# An antibody Fv against ribosomal protein bL17

The surface that this antibody Fv covers on bL17, a large ribosomal subunit protein from Actinomycetota, consists of strands and a neighbouring helix. Nonpolar side chains lie among arginines and lysines.

Target sequence: MRHAKRGRKLNREAAHRRSMLGTMAGQVITHGRIKTTAPKAKEVRSVVDKLITIAKKDDLAARRQAVKVLKDKTVVRRLFEDVAPDLDDRDSGYTRILRLGPRLGDGAEAVYLELVNHTVE

Starting binder: VH: EVQLVQSGAEVKKPGASVKVSCKASGYTFTRYLMHWVRQAPGQGLEWIGGISLYEGKPFYRRKFQGRVTMTADTSTSTVYMELSSLRSEDTAVYYCARDLTPDSSEFAYWGQGTLVTVSS VL: DVQVTQSPSSLSASVGDRVTITCRSSQSVLDYDGINVLSWYLHKPGKAPQLLIYEASNRASGVPDRFSGSGSGTDFTLTISSLQPEDFATYYCQQEIGYPLTFGQGTKVEIK

Predicted structure:
């Protein structure tokens, strides 16, 4: 039936989106920031904030939970050992969005999504 | 306290250029866009364009493309707007404005305005 | 481009009157988070504009509670519940859903 096939397609699209958001969150954790569109930045911010909250517990269950999202154990180690400890003095607001104006091409609002402790080099 | 202080009034002839400055203080200069808005006599507010201070990249309303240049000096926390090939209809009060937060465009902070008069 | 149109263009009122100004957008100003990105400003000659309302209904810091905003999508209203002497000014709505950023043409509120 068409609806059963359509349901499987929607499940693959949802999994694909979760994978994309996990990859982008990993880039924020690894490099301190990403450049993206405003809508994507807000979605990724939600993922990054949840990961940092999880990482403050720093137990085996929390590490397993983070691996399910980030996939890369090196990124998970950085989250737990570098990023979360530097943000221990706060319980929210771990990232910020910096508007960059319309990008060329399609004119969409470009932004940086970055950790609040990110230093510009 | 956020402050935006603009340069003084200017009188120009048609065809000339004008450069208005906006010095910012009381916040992290590079984290916000800076916008320029003008009001001609008897008219409403008109957005001219803005500049990302983080990247130093300007963006302009199409109407002003080719006549306006926006620049910044991060060492003095100053934004500049230069308008060239002036016409009488460019007579207006020019404002710089900063957003309320880095991720929004509601203009919470305004300079005091700079009157630019274009007359023969 | 997103256009915003205000009504009326001007009005005359007395101190204590209830004043209502409308703003209509040519496209929805509802963003991807479900926020109506529309602002209201007060402007007096010789002074900088003052932000009154942001995100359709939030009062900016220091703005008296006689100012309220409402609406969704394309239709918005600024209400002044009891007009005060300092409220005689021109009011502007502004959309921020897309570039170029645009203001309404303004509504001048004059003393009767």
């Amino acid at each position: 039936m068409r609806h059963a096939k359509r349901g499987r397609k929607l499940n693959r699209e949802a999994a694909h989106r979760r994978s994309m958001l996990g990859t982008m969150a990993g880039q924020v954790i690894t490099h301190g920031r990403i450049k993206t569109t405003a809508p994507k930045a807000k979605e990724v911010r939600s993922v990054v904030d949840k990961l940092i909250t999880i990482a403050k517990k720093d137990d085996l269950a929390a590490r397993r939970q983070a691996v399910k999202v980030l996939k890369d154990k090196t990124v998970v180690r950085r989250l737990f050992e570098d990023v979360a400890p530097d943000l221990d003095d706060r319980d929210s607001g771990y990232t910020r969005i910096l508007r960059l104006g319309p990008r060329l091409g399609d004119g969409a609002e470009a932004v940086y999504l970055e950790l609040v402790n990110h230093t510009v080099e | 306290e956020v402050q935006l202080v603009q340069s003084g009034a200017e009188v120009k002839k048609p065809g000339a250029s004008v450069k208005v400055s906006c010095k910012a203080s009381g916040y992290t200069f590079t984290r916000y866009l800076m916008h320029w808005v003008r009001q001609a006599p008897g008219q409403g507010l008109e957005w001219i364009g803005g500049i990302s201070l983080y990247e130093g990249k300007p963006f302009y309303r199409r109407k002003f493309q080719g006549r306006v240049t926006m620049t910044a000096d991060t060492s003095t926390s100053t934004v500049y707007m230069e308008l060239s090939s002036l016409r009488s209809e460019d007579t207006a009060v020019y404002y710089c404005a900063r957003d309320l937060t880095p991720d929004s465009s509601e203009f919470a902070y305004w300079g005091q305005g700079t009157l630019v008069t274009v007359s023969s | 481009d997103v256009q915003v149109t205000q009504s009326p263009s001007s009005l005359s009122a007395s101190v204590g009157d209830r004043v209502t100004i409308t703003c209509r957008s040519s496209q929805s100003v509802l963003d991807y988070d479900g926020i109506n990105v529309l602002s209201w400003y007060l402007h007096k000659p010789g002074k900088a504009p003052q932000l009154l309302i942001y995100e359709a209904s939030n009062r900016a810091s220091g703005v008296p509670d006689r100012f309220s905003g409402s609406g969704s999508g394309t239709d918005f209203t600024l209400t002044i519940s009891s007009l005060q002497p300092e409220d005689f000014a021109t009011y502007y709505c502004q959309q921020e859903i897309g570039y170029p950023l645009t203001f309404g043409q303004g509504t001048k509120v004059e003393i009767k």

Every structure and outcome here is computed, and none is measured. Binder residues carry H: or L: for the heavy or light chain, numbered sequentially along each, and target residues have no prefix. Each round mutates the parent sequence, the best design so far.

## Round 1: Y to V at H:54

Upon mutation of Y to V at position H:54, the complex is predicted to form far more readily. In CDR-H2, the tyrosine hydrogen-bonds to R33 and touches L98, L100, Y112 and V120. Valine keeps only L98, L100 and Y112, while H:P102 gains contact with L98 and H:D103 a salt bridge to K42. A compact nonpolar group may let the heavy chain settle better against the strands. The valine is carried forward.

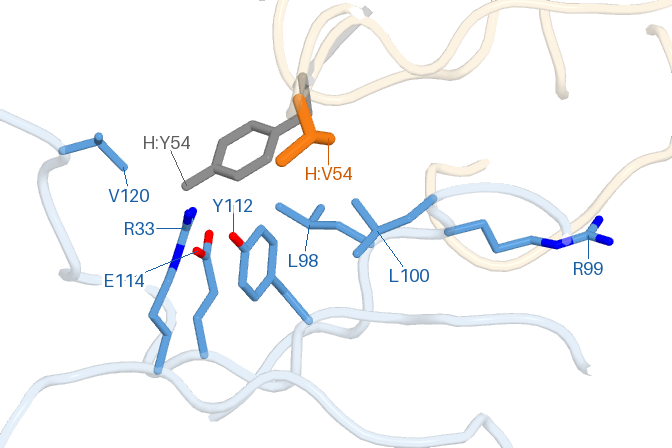
Y to V at H:54 near L98, L100 and Y112, with the old side chain gray, the new one orange and target residues blue. These views use one predicted model apiece and draw its polar contacts as dashes; the text goes by what most predictions agree on, which may be fewer bonds.

## Round 2: F to L at H:59

It would seem that F to L at position H:59 leaves predicted affinity far lower. This CDR-H2 phenylalanine lies against G101 and P102, and with leucine the binder cannot be placed reliably. A flat ring may suit the exposed glycine backbone better than a branched chain.

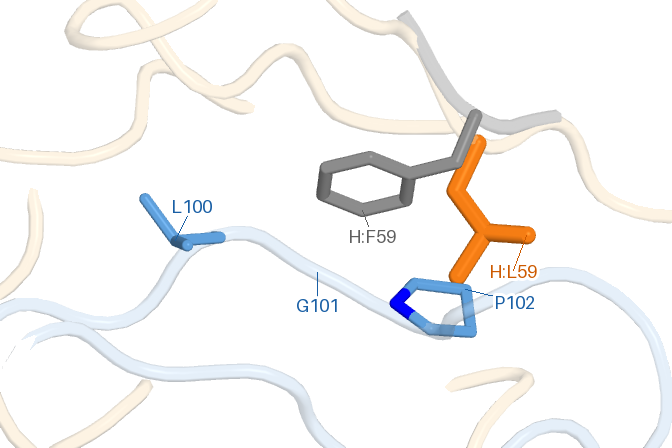
F to L at H:59, overlaid on the parent's pose, near G101 and P102.

## Round 3: E to N at H:55, D to Y at H:103

Introduced together, E to N at position H:55 and D to Y at position H:103 compromise the modelled affinity. Asparagine still touches L100 but loses the glutamate's salt bridge to K35 and hydrogen bond to Y112. In CDR-H3, tyrosine keeps I97 but loses the bridge to K42. Removing acids from beside lysines plausibly costs attraction, though the two effects cannot be separated.

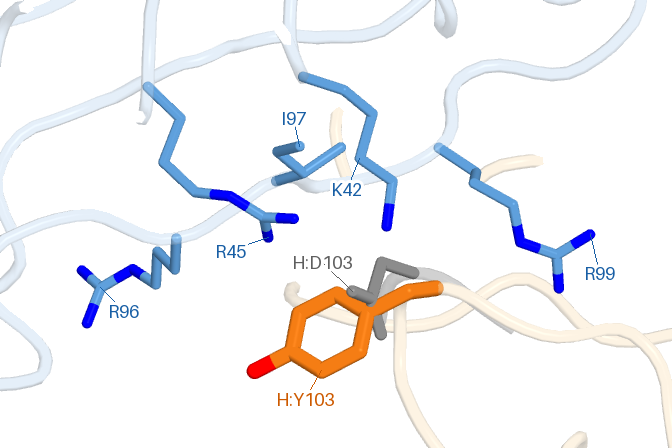
D to Y at H:103, with K42, R45 and I97.

## Round 4: V to Y at H:54, F to L at H:107

Against the parent sequence, V to Y at position H:54 with F to L at position H:107 is predicted to make a far poorer binder. The valine's fit against L98, L100 and Y112 gives way to an uncertain pose. H:F107 has no lasting target contact, yet its mutation is the only difference from the starting design, so it may support CDR-H3 from within.

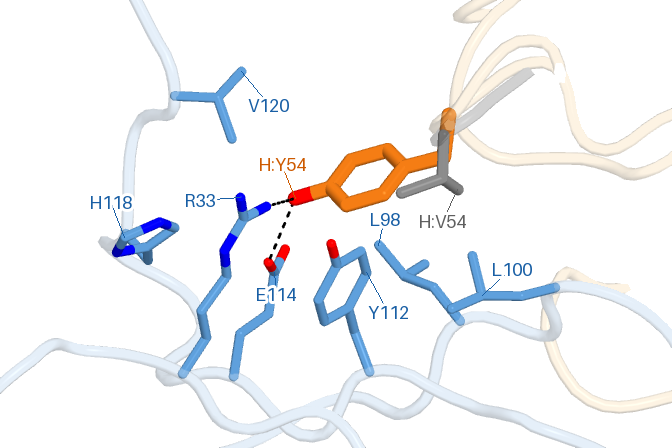
V to Y at H:54, with R33, L98, L100 and Y112.

## Round 5: S to F at H:52

Carrying S to F at position H:52, the Fv is expected to bind far more weakly than its parent. The CDR-H2 serine rests against L100, and phenylalanine yields no dependable complex, perhaps because the ring lacks room.

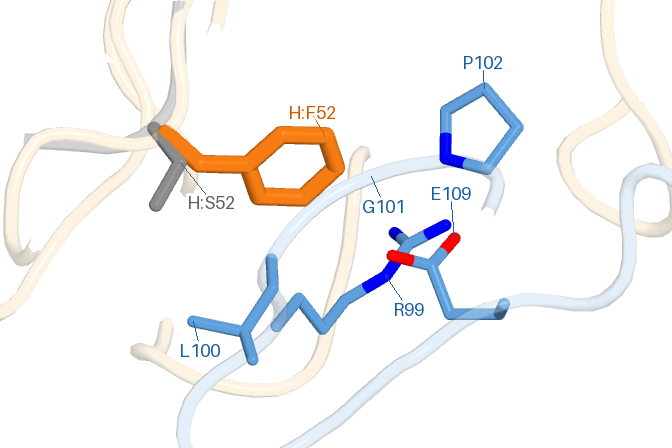
S to F at H:52, overlaid on the parent's pose, near L100 and G101.

## Round 6: R to D at H:31, D to T at H:99

Upon mutation of R to D at position H:31 and D to T at position H:99, the complex is predicted to form more readily. The CDR-H1 arginine touches L98 and holds a positive charge beside R96, whereas aspartate forms a salt bridge with R96. Neither residue at H:99 makes steady target contact.

Elsewhere, H:D103 trades its K42 bridge for a backbone hydrogen bond to R99, while H:S104 and L:Y99 lose their hydrogen bonds to R99. Turning repulsion into attraction is the likeliest benefit, although it is not tested alone. Both mutations join the parent sequence.

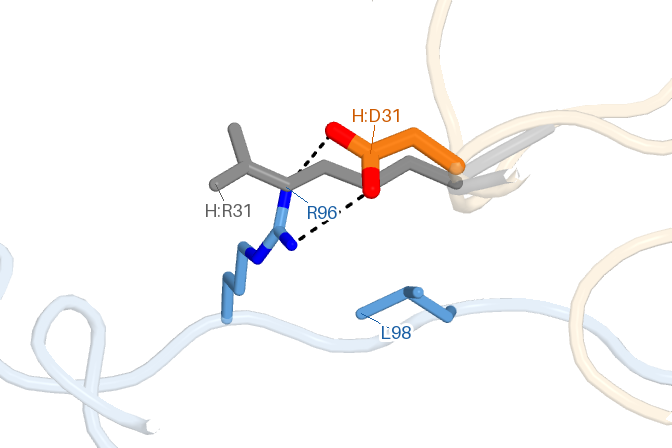
R to D at H:31, with R96 and L98.

## Round 7: P to F at H:102, Y to W at L:32

It would seem that P to F at position H:102 with Y to W at position L:32 leaves computed affinity much lower. Phenylalanine retains the proline's L98 contact and backbone hydrogen bond with R99, and also reaches R96. In CDR-L1, tryptophan keeps A38 and K42 but loses P39. These modest changes hardly explain the drop; proline's stiffening of CDR-H3 may matter.

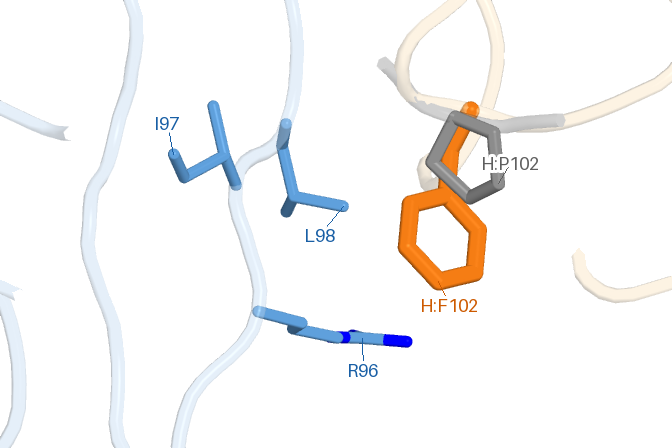
P to F at H:102, with R96, I97 and L98.

## Round 8: S to G at H:52

Introduced into the binder, S to G at position H:52 severely compromises predicted affinity. Glycine only grazes L100. Although H:V54 gains contact there, H:E55 loses its packing against L100 and Y112, and L:Y99 leaves G101. Removing the side chain may leave a gap and loosen the loop.

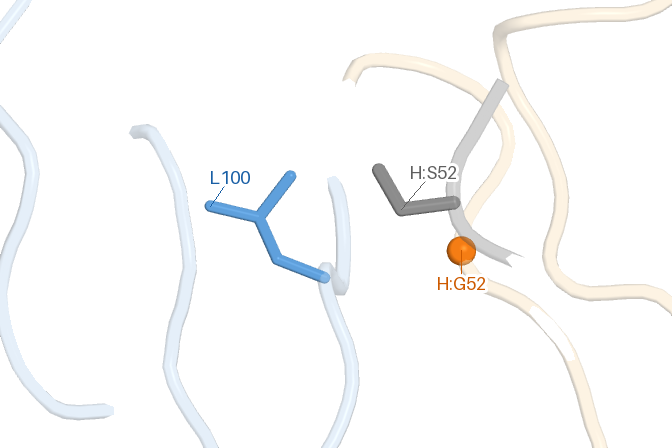
S to G at H:52, beside L100.

## Round 9: D to M at H:103

Against the parent sequence, D to M at position H:103 is predicted to give a much poorer binder. Methionine still meets I97, but the backbone hydrogen bond to R99 passes to H:S104. H:P102 loses its hold on L98 and R99, and H:D31 its bridge to R96. Aspartate may help position the loop on this basic surface.

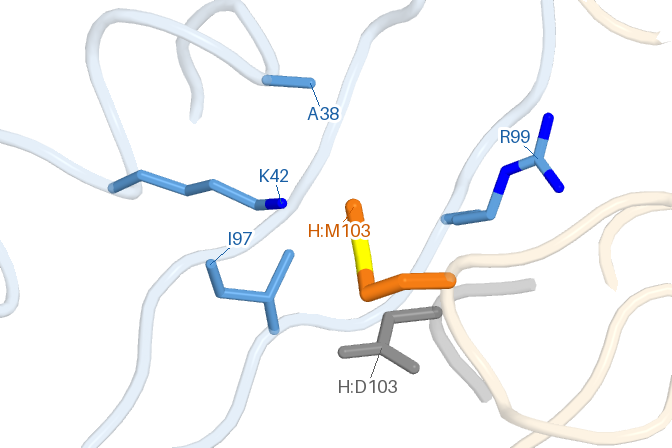
D to M at H:103, with K42, I97 and R99.

## Round 10: S to T at H:52

Carrying S to T at position H:52, the Fv is expected to bind more weakly than its parent. Both residues touch L100, so the contacts offer no explanation. The extra methyl group may crowd a tight space.

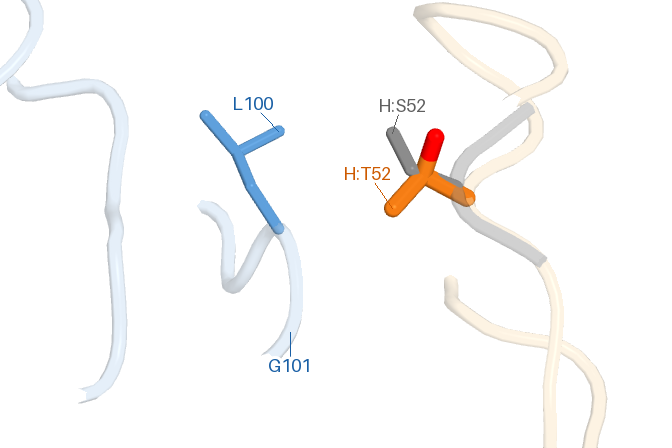
S to T at H:52, with L100 and G101.

## Round 11: L to I at H:33, Y to W at L:32, L to F at L:101

Upon mutation of L to I at position H:33, Y to W at position L:32 and L to F at position L:101, the complex is predicted to form more readily. Isoleucine keeps R99 and L100, and tryptophan covers A38, P39 and K42 as tyrosine does. In CDR-L3, phenylalanine brushes R99, where leucine has no steady contact.

H:V54 gains packing against L98 and L100, while H:S105 loses its hydrogen bond to R99. The overall fit may be closer, but no single mutation can take the credit. All three are carried forward.

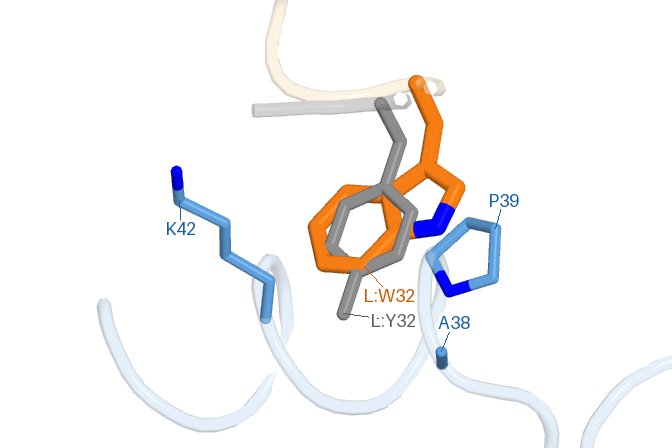
Y to W at L:32, with A38, P39 and K42.

## Round 12: S to L at H:52

It would seem that S to L at position H:52 leaves modelled affinity far lower. Serine sits against L100, whereas leucine gives no trustworthy pose. Taken with phenylalanine, threonine and glycine, this suggests a site that needs a side chain but admits only a very small one.

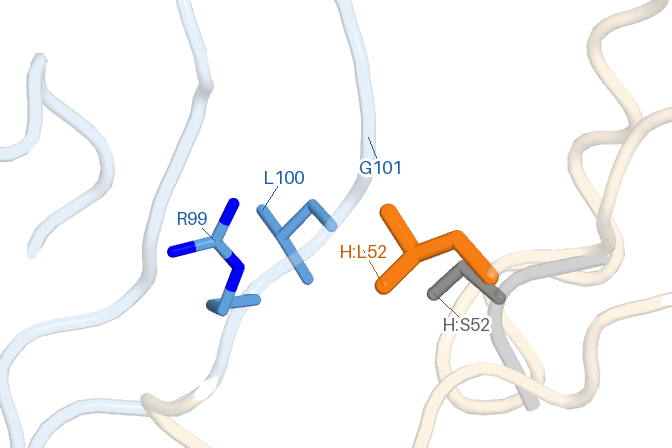
S to L at H:52, overlaid on the parent's pose, near R99 and L100.

## Round 13: V to Y at H:54, W to I at L:32

Introduced together, V to Y at position H:54 and W to I at position L:32 compromise computed affinity. Tyrosine keeps the valine's partners and adds hydrogen bonds to R33 and E114, while H:E55 loses its bond to Y112. Isoleucine reaches only P39, giving up A38 and K42. Round 1 argues against the tyrosine, and reduced coverage of the helix may add to the cost.

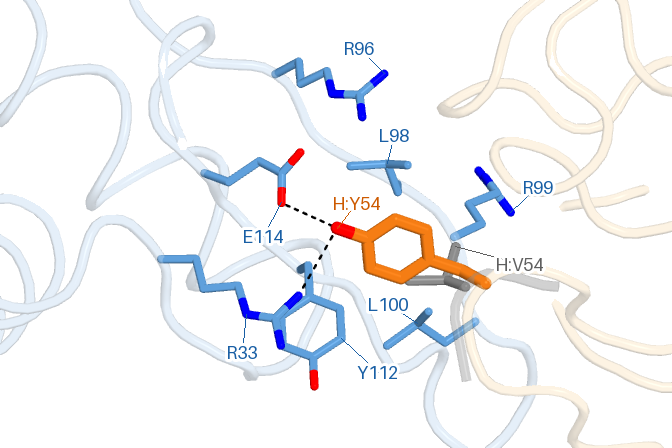
V to Y at H:54, with R33, Y112 and E114.

## Round 14: F to N at H:59, W to P at L:32

Against the parent sequence, F to N at position H:59 with W to P at position L:32 is predicted to give a far poorer binder. Asparagine merely skims L100, G101 and P102, and proline loses steady contact with the helix. L:Y99 releases G101 and E109, although H:K57 gains a hydrogen bond to the P102 backbone. Either lost aromatic surface could be responsible.

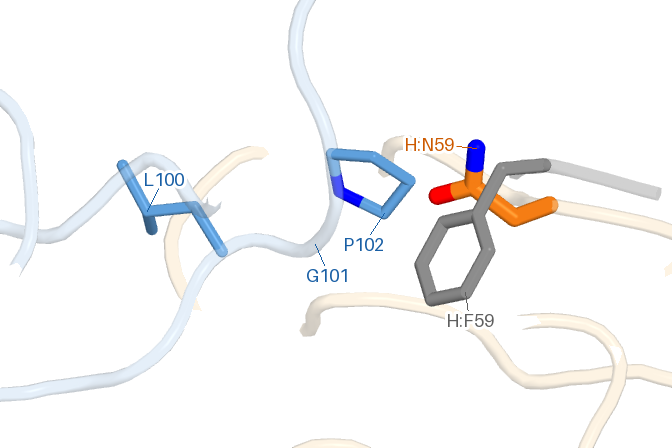
F to N at H:59, with L100, G101 and P102.

## Round 15: Y to R at L:99

Carrying Y to R at position L:99, the Fv is expected to bind much more weakly than its parent. The CDR-L3 tyrosine lies across G101, P102 and E109 and hydrogen-bonds to E109. Arginine keeps P102 and forms a salt bridge with E109, but the pose shifts, and packing is lost between H:I33 and L100 and between L:D33 and K42. The charge pair apparently cannot replace the ring's fit.

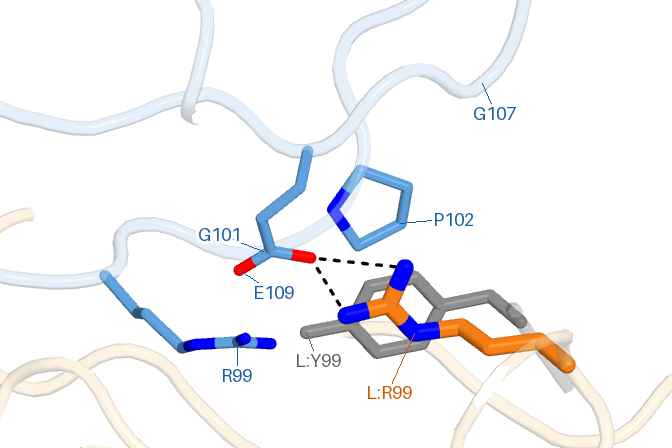
Y to R at L:99, with G101, P102 and E109.

## What the target asks of a binder

The best design is that of round 11, predicted to bind far better than the start. It carries H:D31, H:I33, H:V54, H:T99, L:W32 and L:F101.

Final binder: VH: EVQLVQSGAEVKKPGASVKVSCKASGYTFTDYIMHWVRQAPGQGLEWIGGISLVEGKPFYRRKFQGRVTMTADTSTSTVYMELSSLRSEDTAVYYCARTLTPDSSEFAYWGQGTLVTVSS VL: DVQVTQSPSSLSASVGDRVTITCRSSQSVLDWDGINVLSWYLHKPGKAPQLLIYEASNRASGVPDRFSGSGSGTDFTLTISSLQPEDFATYYCQQEIGYPFTFGQGTKVEIK

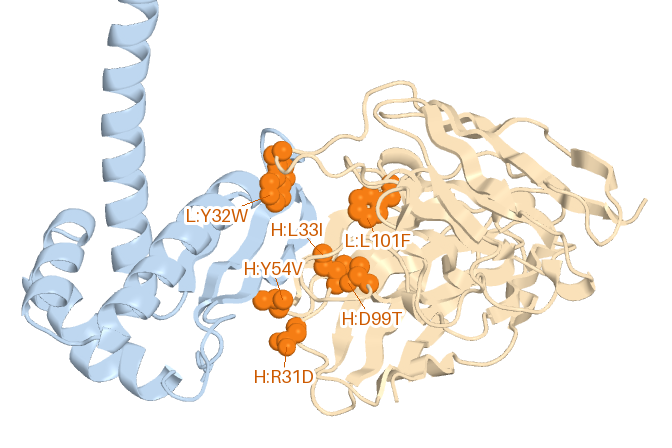
The final complex, with the target pale blue, the binder pale orange and side chains that differ from the start as orange spheres.

The predictions favor compact side chains around L98, L100 and Y112: serine at H:52, valine at H:54 and an aliphatic residue at H:33. They favor aromatic rings at H:59 and L:99 over G101 and P102, and at L:32 against the helix. Proline at H:102 and aspartate at H:103 appear to seat CDR-H3 along the strand. Acids at H:31 and H:55 suit R96 and K35, although their support, like that for H:33, H:102 and L:32, comes from combined mutations. L:D33, never varied, pairs with K42.

The predictions disfavor enlarging or removing the H:52 side chain, tyrosine at H:54, positive charge beside R96, and giving up the interface's acids or its rings at H:59, L:32 and L:99. An added hydrogen bond or salt bridge does not appear to repay a disturbed fit.